How does a small helical protein hold on to a surface where exposed hydrophobic side chains lie among acids and bases? It has to cover the greasy parts without stranding a charge away from water or a partner. That is the problem posed by this TraR/DksA family transcriptional regulator from Intrasporangiaceae.

Target sequence: MAKGTTKPTAAGVRAETLPVLPGEEPWTDAEVEEVRQQLLTSIESLTAEIATAEADLADLMRDFGQGAGDDEADSGAKQYERDHEIALTNSARTMLAEAREALERLDNGTFGVCDSCGGPIGKARLQFAPRVVLCVACKTKQERR

Starting binder: QRRRRLLNRELFEEITDELSEFLEELPAIGDPGVGELSKQVVKIYKDAYGKGDAEEIVKKLEKLKVSPKAAKIVKKLIKRIRKVIKRYERKARR

Predicted complex (target, then binder):
Amino acid sequence: MAKGTTKPTAAGVRAETLPVLPGEEPWTDAEVEEVRQQLLTSIESLTAEIATAEADLADLMRDFGQGAGDDEADSGAKQYERDHEIALTNSARTMLAEAREALERLDNGTFGVCDSCGGPIGKARLQFAPRVVLCVACKTKQERR
Amino acid sequence: QRRRRLLNRELFEEITDELSEFLEELPAIGDPGVGELSKQVVKIYKDAYGKGDAEEIVKKLEKLKVSPKAAKIVKKLIKRIRKVIKRYERKARR
Repeated sequence: MAKGTTKPTAAGVRAETLPVLPGEEPWTDAEVEEVRQQLLTSIESLTAEIATAEADLADLMRDFGQGAGDDEADSGAKQYERDHEIALTNSARTMLAEAREALERLDNGTFGVCDSCGGPIGKARLQFAPRVVLCVACKTKQERR
Repeated sequence: QRRRRLLNRELFEEITDELSEFLEELPAIGDPGVGELSKQVVKIYKDAYGKGDAEEIVKKLEKLKVSPKAAKIVKKLIKRIRKVIKRYERKARR
């Protein structure tokens, strides 16, 4: 017969087993699914952003290669813009990798465990920042507070 | 341009740290409404992030109907977020 109150689904990982902070309610299946959909949407958006940025960067690199007769002010402004394009694109690539890793953690049941202290990251923190791997206390220490 | 977008991304990341600290302190006030307040704060953040407009966070937090027990801690959060926004506005002008 049924043992206990619930039966594991085919997925094998139950939302209520994911860690929460003291005083937080357990994760529900709906909340986990919402986070999963948020991550999937982020992956789609970041993939499109990277594709656009790579095309823009290719255009900038063509313009840079034609830079005869540089005005020092013009050269500085173009380099400044190029550097920020590269930084933004690299940020998006990092975020994409992190989002894919977060989906993996949801599927294997390790979602919500702080990589530094092993304690809970926090359900609310993961609902607005599902890619994070550190609780806020550990992140603050890493940033030299 | 690209610098402003990068700074805006960093701004929203720093705001998530402020929100995380706030939400960790919230249960200690002993208010039965903290669960709903937490859901409202999460939604406020997500909506503002989608618009790319951090000022919307402050606007919506100021409009929240909160219990007397929560009012002080929410006001503190608003002040901290305004300070973060102001710091990033100064960075954008450099």

All structures and binding effects here are computed, not measured, and may be mistaken. Each design modifies the best design so far, and residues belong to the binder unless assigned to the target.

## Design 1

What follows from R3Q/D17K, both in helix 1?

Prediction: Computed affinity falls sharply. Originally, R3 hydrogen-bonds to target Y80, and D17 forms salt bridges with target R125 and K139. The variant cannot be placed reliably, so repulsion between K17 and those bases is only an inference.

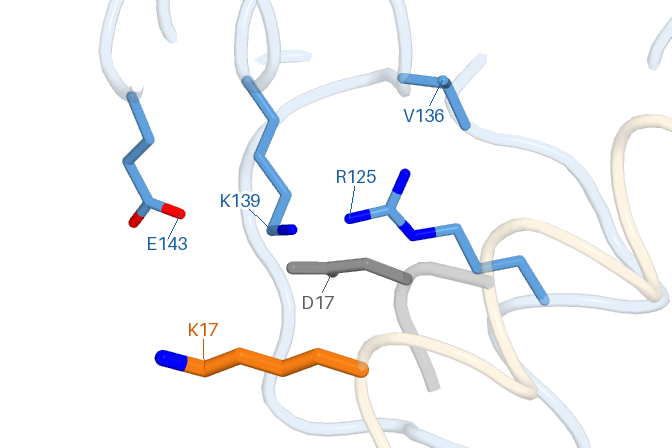
D17K, old side chain gray and new orange, with target R125, K139 and E143 in blue. Here and below, any dashes link polar atoms that lie close in one sampled model; a bond that most other predictions lack is treated as absent in the text.

## Design 2

How does the binder take Y45R/R94A, in helix 2 and the tail?

Prediction: The calculation strongly disfavors it. Y45 rests against target F128, while R94 only grazes target Y80. Trading an aromatic neighbor of that phenylalanine for a charge may be costly, but no dependable structure emerges to show it.

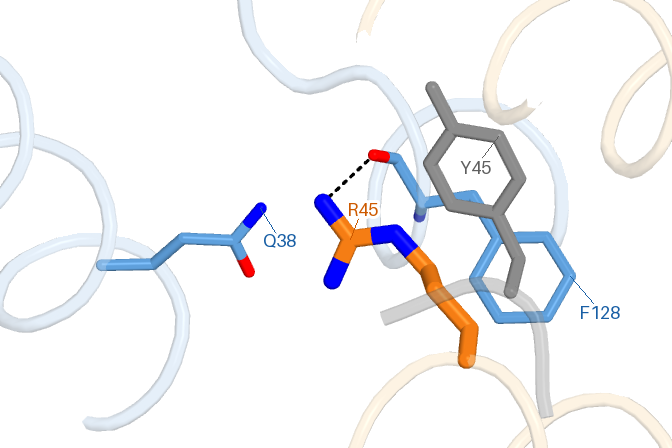
Y45R with target Q38 and F128.

## Design 3

What if E21D/K46S shortens a side chain in each of the first two helices?

Prediction: Modelled binding is greatly reduced. Position 21 exchanges packing against target V136 for salt bridges to target R125 and K139, while D17 loses its bridge to that arginine. S46 gives up the lysine's bridge to target E34. The new ion pairs apparently fail to repay the losses.

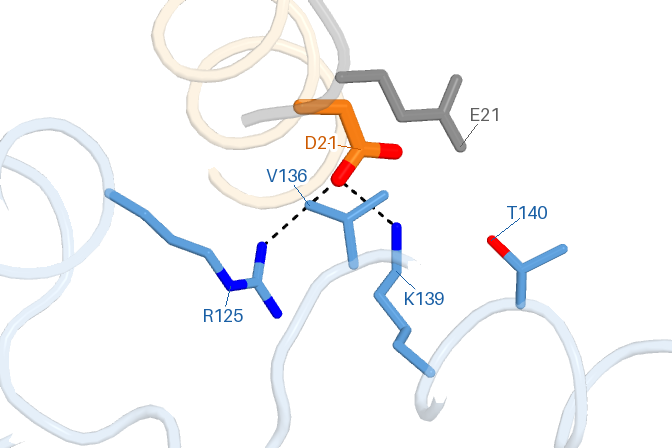
E21D with target R125, V136 and K139.

## Design 4

Does R3T/D17E make a difference?

Prediction: Expected affinity is lower. T3 still touches target H84 but loses the hydrogen bond to target Y80. E17, one carbon longer than aspartate, keeps the salt bridge to target R125 but merely lies against target K139. Reach may matter as well as charge.

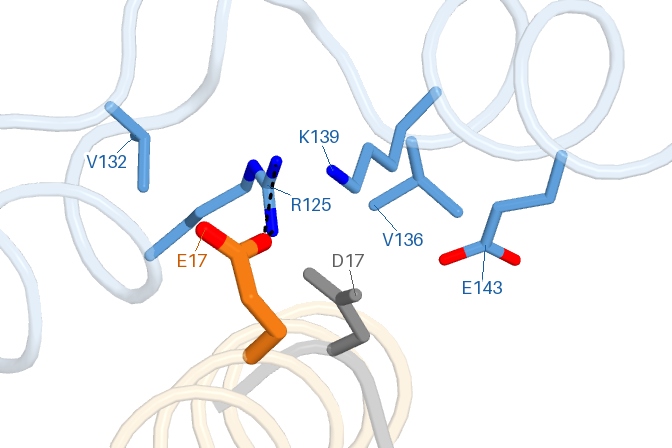
D17E with target R125, K139 and E143.

## Design 5

And with rings at those positions, R3H/D17Y?

Prediction: Computed binding is reduced. H3 hydrogen-bonds to target H84 instead of target Y80. Y17 leans on target K139 but, being neutral, forms neither of the aspartate's salt bridges, a plausible source of the loss.

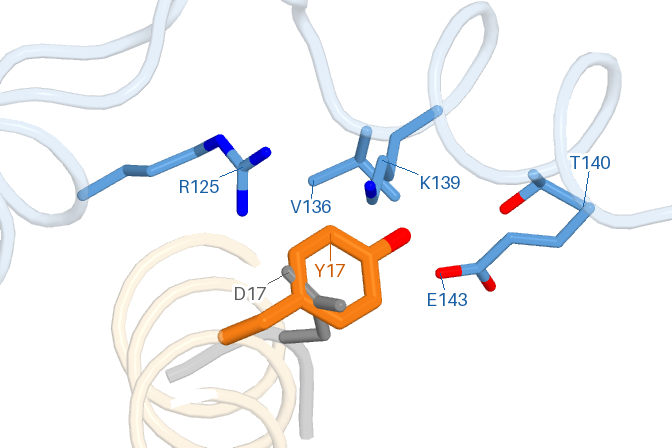
D17Y with target R125, V136 and K139.

## Design 6

What comes of E21I/G35N, in helices 1 and 2?

Prediction: Modelled affinity rises, and both replacements are carried forward. Like the glutamate, I21 meets target V136, but without bringing a charge to that hydrophobic side chain. N35 has no stable partner in this model. Contacts also shift elsewhere, with binder E24 gaining a hydrogen bond to the backbone of target G122, so neither replacement earns sole credit.

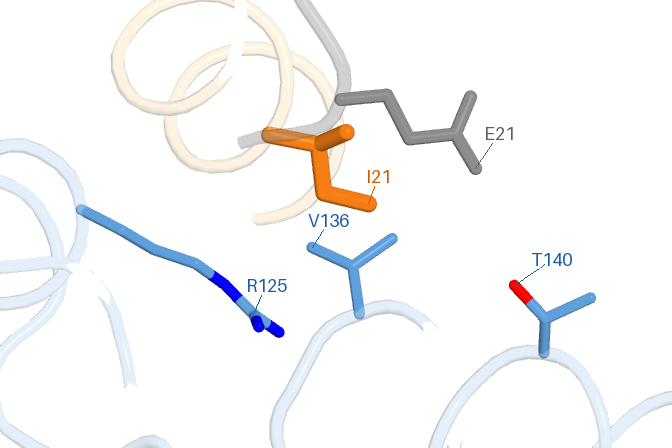
E21I with target R125, V136 and T140.

## Design 7

Where does E13V/D17E, midway along helix 1, lead?

Prediction: Expected affinity is far lower. V13 loses the glutamate's salt bridge to target R131 and its contact with target M95. E17 again bridges to target R125 but not target K139. Either missing ion pair could contribute.

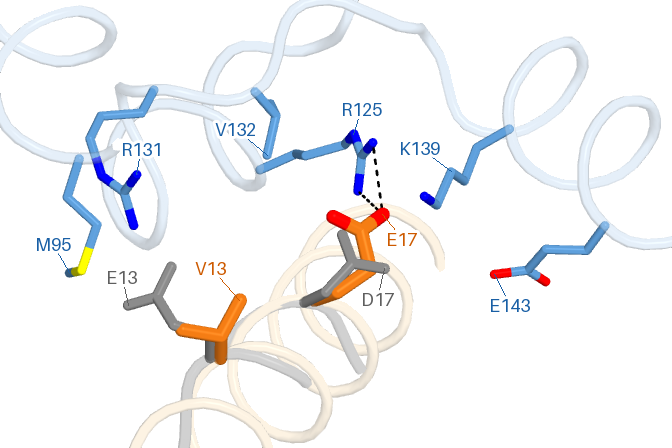
E13V/D17E with target M95, R125, R131 and K139.

## Design 8

What about E24N/P27Y, late in helix 1?

Prediction: Computed binding is improved, making this the best design so far. N24 surrenders most of the glutamate's contacts, including the hydrogen bond to target G122. Where proline had no lasting contact, Y27 lies against the target loop at L21, G23 and E24. Covering this acidic loop may help, as may removing a nearby negative charge.

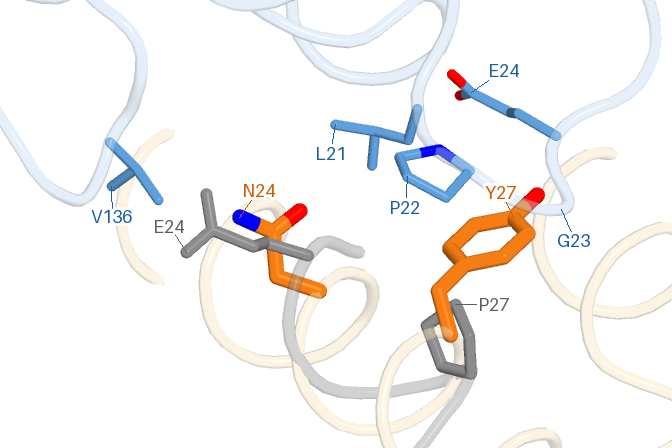
E24N/P27Y, the old binder overlaid on the new pose, with target L21, G23 and E24.

## Design 9

Does T16V/A92M, in helices 1 and 4, change anything?

Prediction: Modelled binding is essentially unchanged, and the pair is not kept. Valine resembles threonine in shape and covers the same target F128 and A129, suggesting the hydroxyl is dispensable. Neither residue at 92 engages the target steadily.

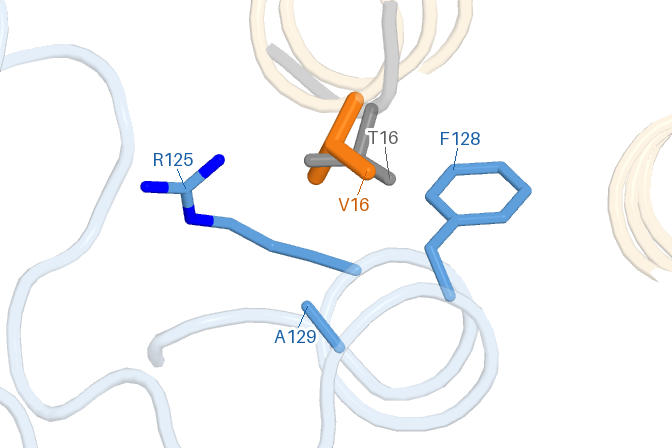
T16V with target F128 and A129.

## Design 10

What happens when R2E/Y45F reverses a charge and removes a hydroxyl?

Prediction: Expected affinity stays about level, and neither replacement is retained. The salt bridge from R2 to target E85 becomes a meeting of like charges, at no evident net cost. F45 still contacts target F128, so the ring seems sufficient.

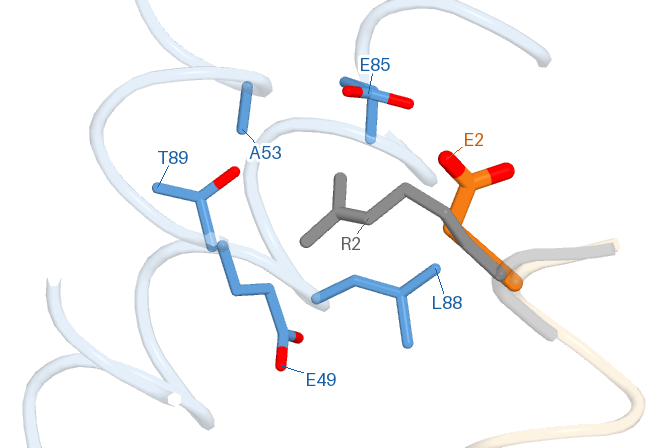
R2E with target E85 and L88.

## Design 11

How do the smaller side chains of R3A/I21T fare?

Prediction: The calculation has no clear preference, so R3 and I21 stay. A3 only brushes target H84, and T21 scarcely reaches target V136. Close packing at these positions appears optional, which cautions against crediting design 6 to isoleucine's bulk.

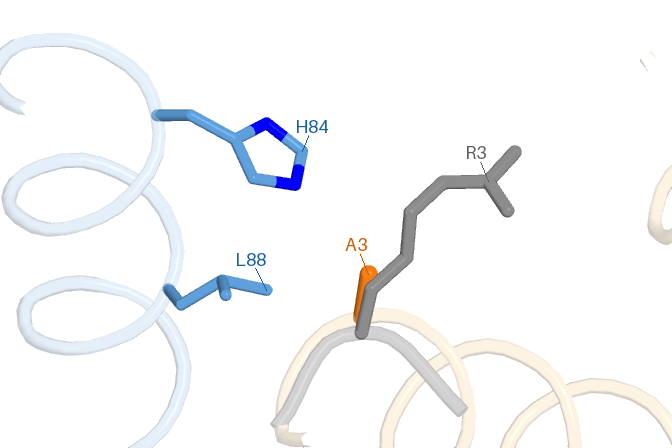
R3A with target H84 and L88.

## Design 12

What does S20I/V41I do, adding an isoleucine each to helices 1 and 2?

Prediction: Computed affinity falls steeply. I20 touches target A124, R125, F128 and V136 but cannot make serine's hydrogen bond to the arginine. I41 stays against target F128. The lost bond or crowding from either replacement could be responsible.

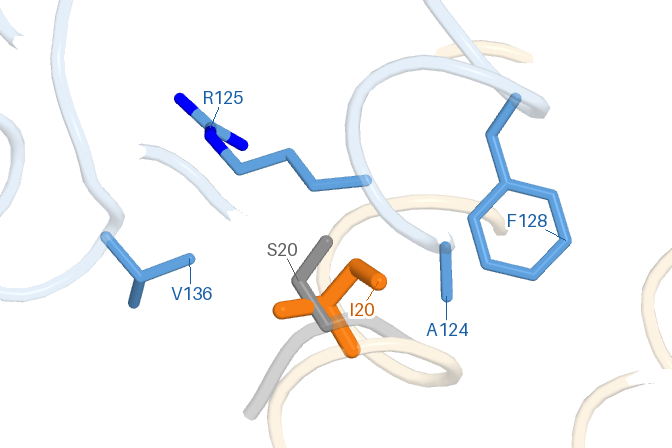
S20I with target A124, R125, F128 and V136.

## Design 13

Which way does R2K/K46M go?

Prediction: Modelled binding is about the same, and the pair is set aside. K2 lies against target E85 without the salt bridge, while M46 trades the bridge to target E34 for contact with target F128. Neither ion pair looks essential, though new packing may compensate.

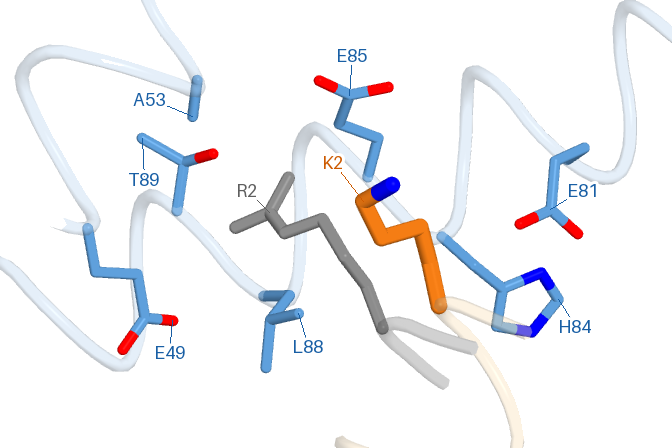
R2K with target H84, E85 and L88.

## Design 14

What is the effect of R2Y/N35H?

Prediction: Expected affinity hardly moves, leaving the best design so far in place. Y2 rests on target H84, E85 and L88. N35, which by now hydrogen-bonds to the backbone of target G23 and E25, gives way to a histidine that simply touches that loop. Packing seemingly can substitute for these polar contacts.

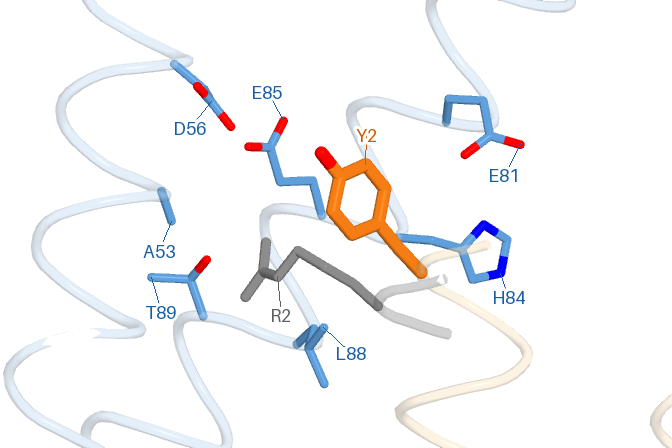
R2Y with target H84, E85 and L88.

## Design 15

And R3K/R9S, early in helix 1?

Prediction: Computed binding is practically unchanged, and both arginines remain. K3 preserves contact with target H84. S9 loses the salt bridge to target E49 and most contact with target M95. The contacts do not explain why this costs so little.

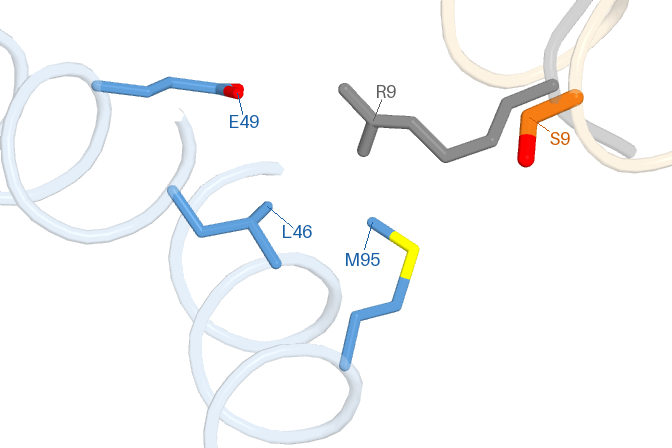
R9S with target L46, E49 and M95.

## Design 16

Suppose L23R/K39N moves a positive charge from helix 2 to helix 1?

Prediction: This is heavily disfavored by the calculation. L23 sits against target F128, whereas R23 leaves that ring and pairs with target E24. N39 loses the lysine's salt bridge to target E25. The new ion pair probably cannot replace both the hydrophobic cover and the old bridge.

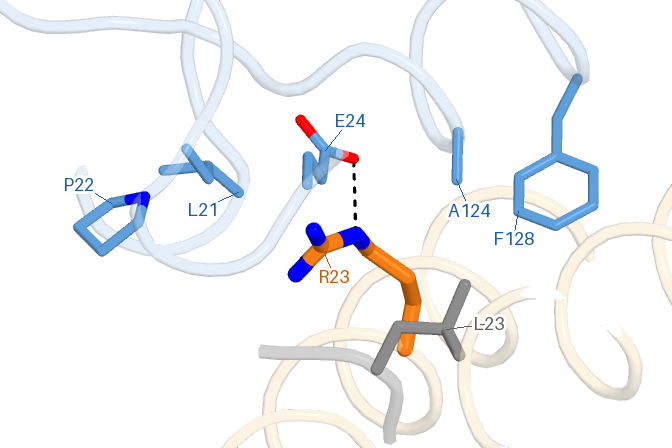
L23R with target E24, A124 and F128.

## Design 17

How does Y27R/Y45F compare?

Prediction: Modelled affinity is similar, and the pair is not adopted. R27 replaces tyrosine's broad loop contact with a salt bridge to target E24 and a hydrogen bond to the backbone of target G23. F45 again meets target F128. The loop appears to accept either chemistry at 27.

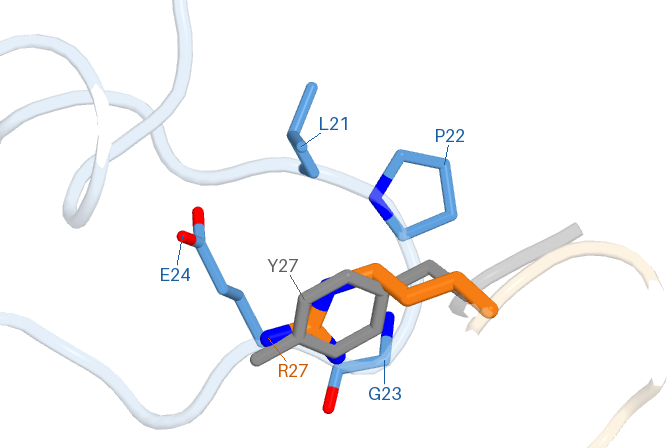
Y27R with target L21, G23 and E24.

## What the target wants

The best overall is design 8, which carries E21I/E24N/P27Y/G35N and has much higher predicted affinity than the start.

Final sequence: QRRRRLLNRELFEEITDELSIFLNELYAIGDPGVNELSKQVVKIYKDAYGKGDAEEIVKKLEKLKVSPKAAKIVKKLIKRIRKVIKRYERKARR

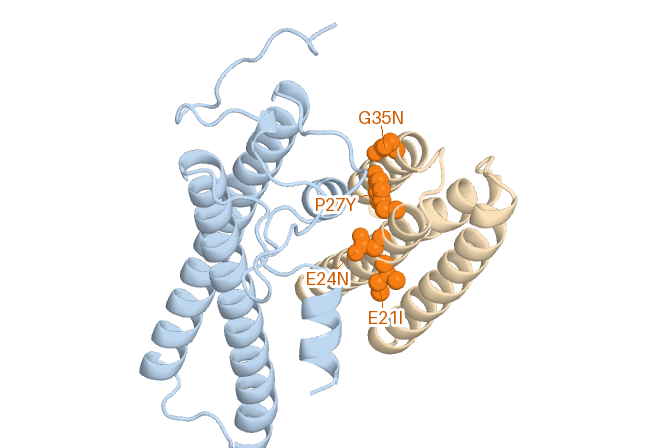
The final complex, target pale blue and binder pale orange, with side chains that differ from the start as orange spheres.

Because replacements come in pairs, lessons about single positions are inferences. The predictions favor an uncharged, largely hydrophobic surround for target F128: threonine or valine at 16, L19, L23, V41, V42 and an aromatic ring at 45. Beside it, they favor closely fitted polar groups, with D17 bridging target R125 and K139, the small S20 hydrogen-bonding to that arginine, and E13 paired with target R131.

They also favor neutral residues at 21 and 24 and, facing the target's acidic loop, tyrosine or arginine at 27 and possibly lysine at 39. Positions 2, 3 and 9 appear permissive. The changes to avoid, by these calculations, are arginine at 23 or 45, any tested departure from aspartate at 17, added bulk at 20 and 41 together, and aspartate at 21 combined with serine at 46.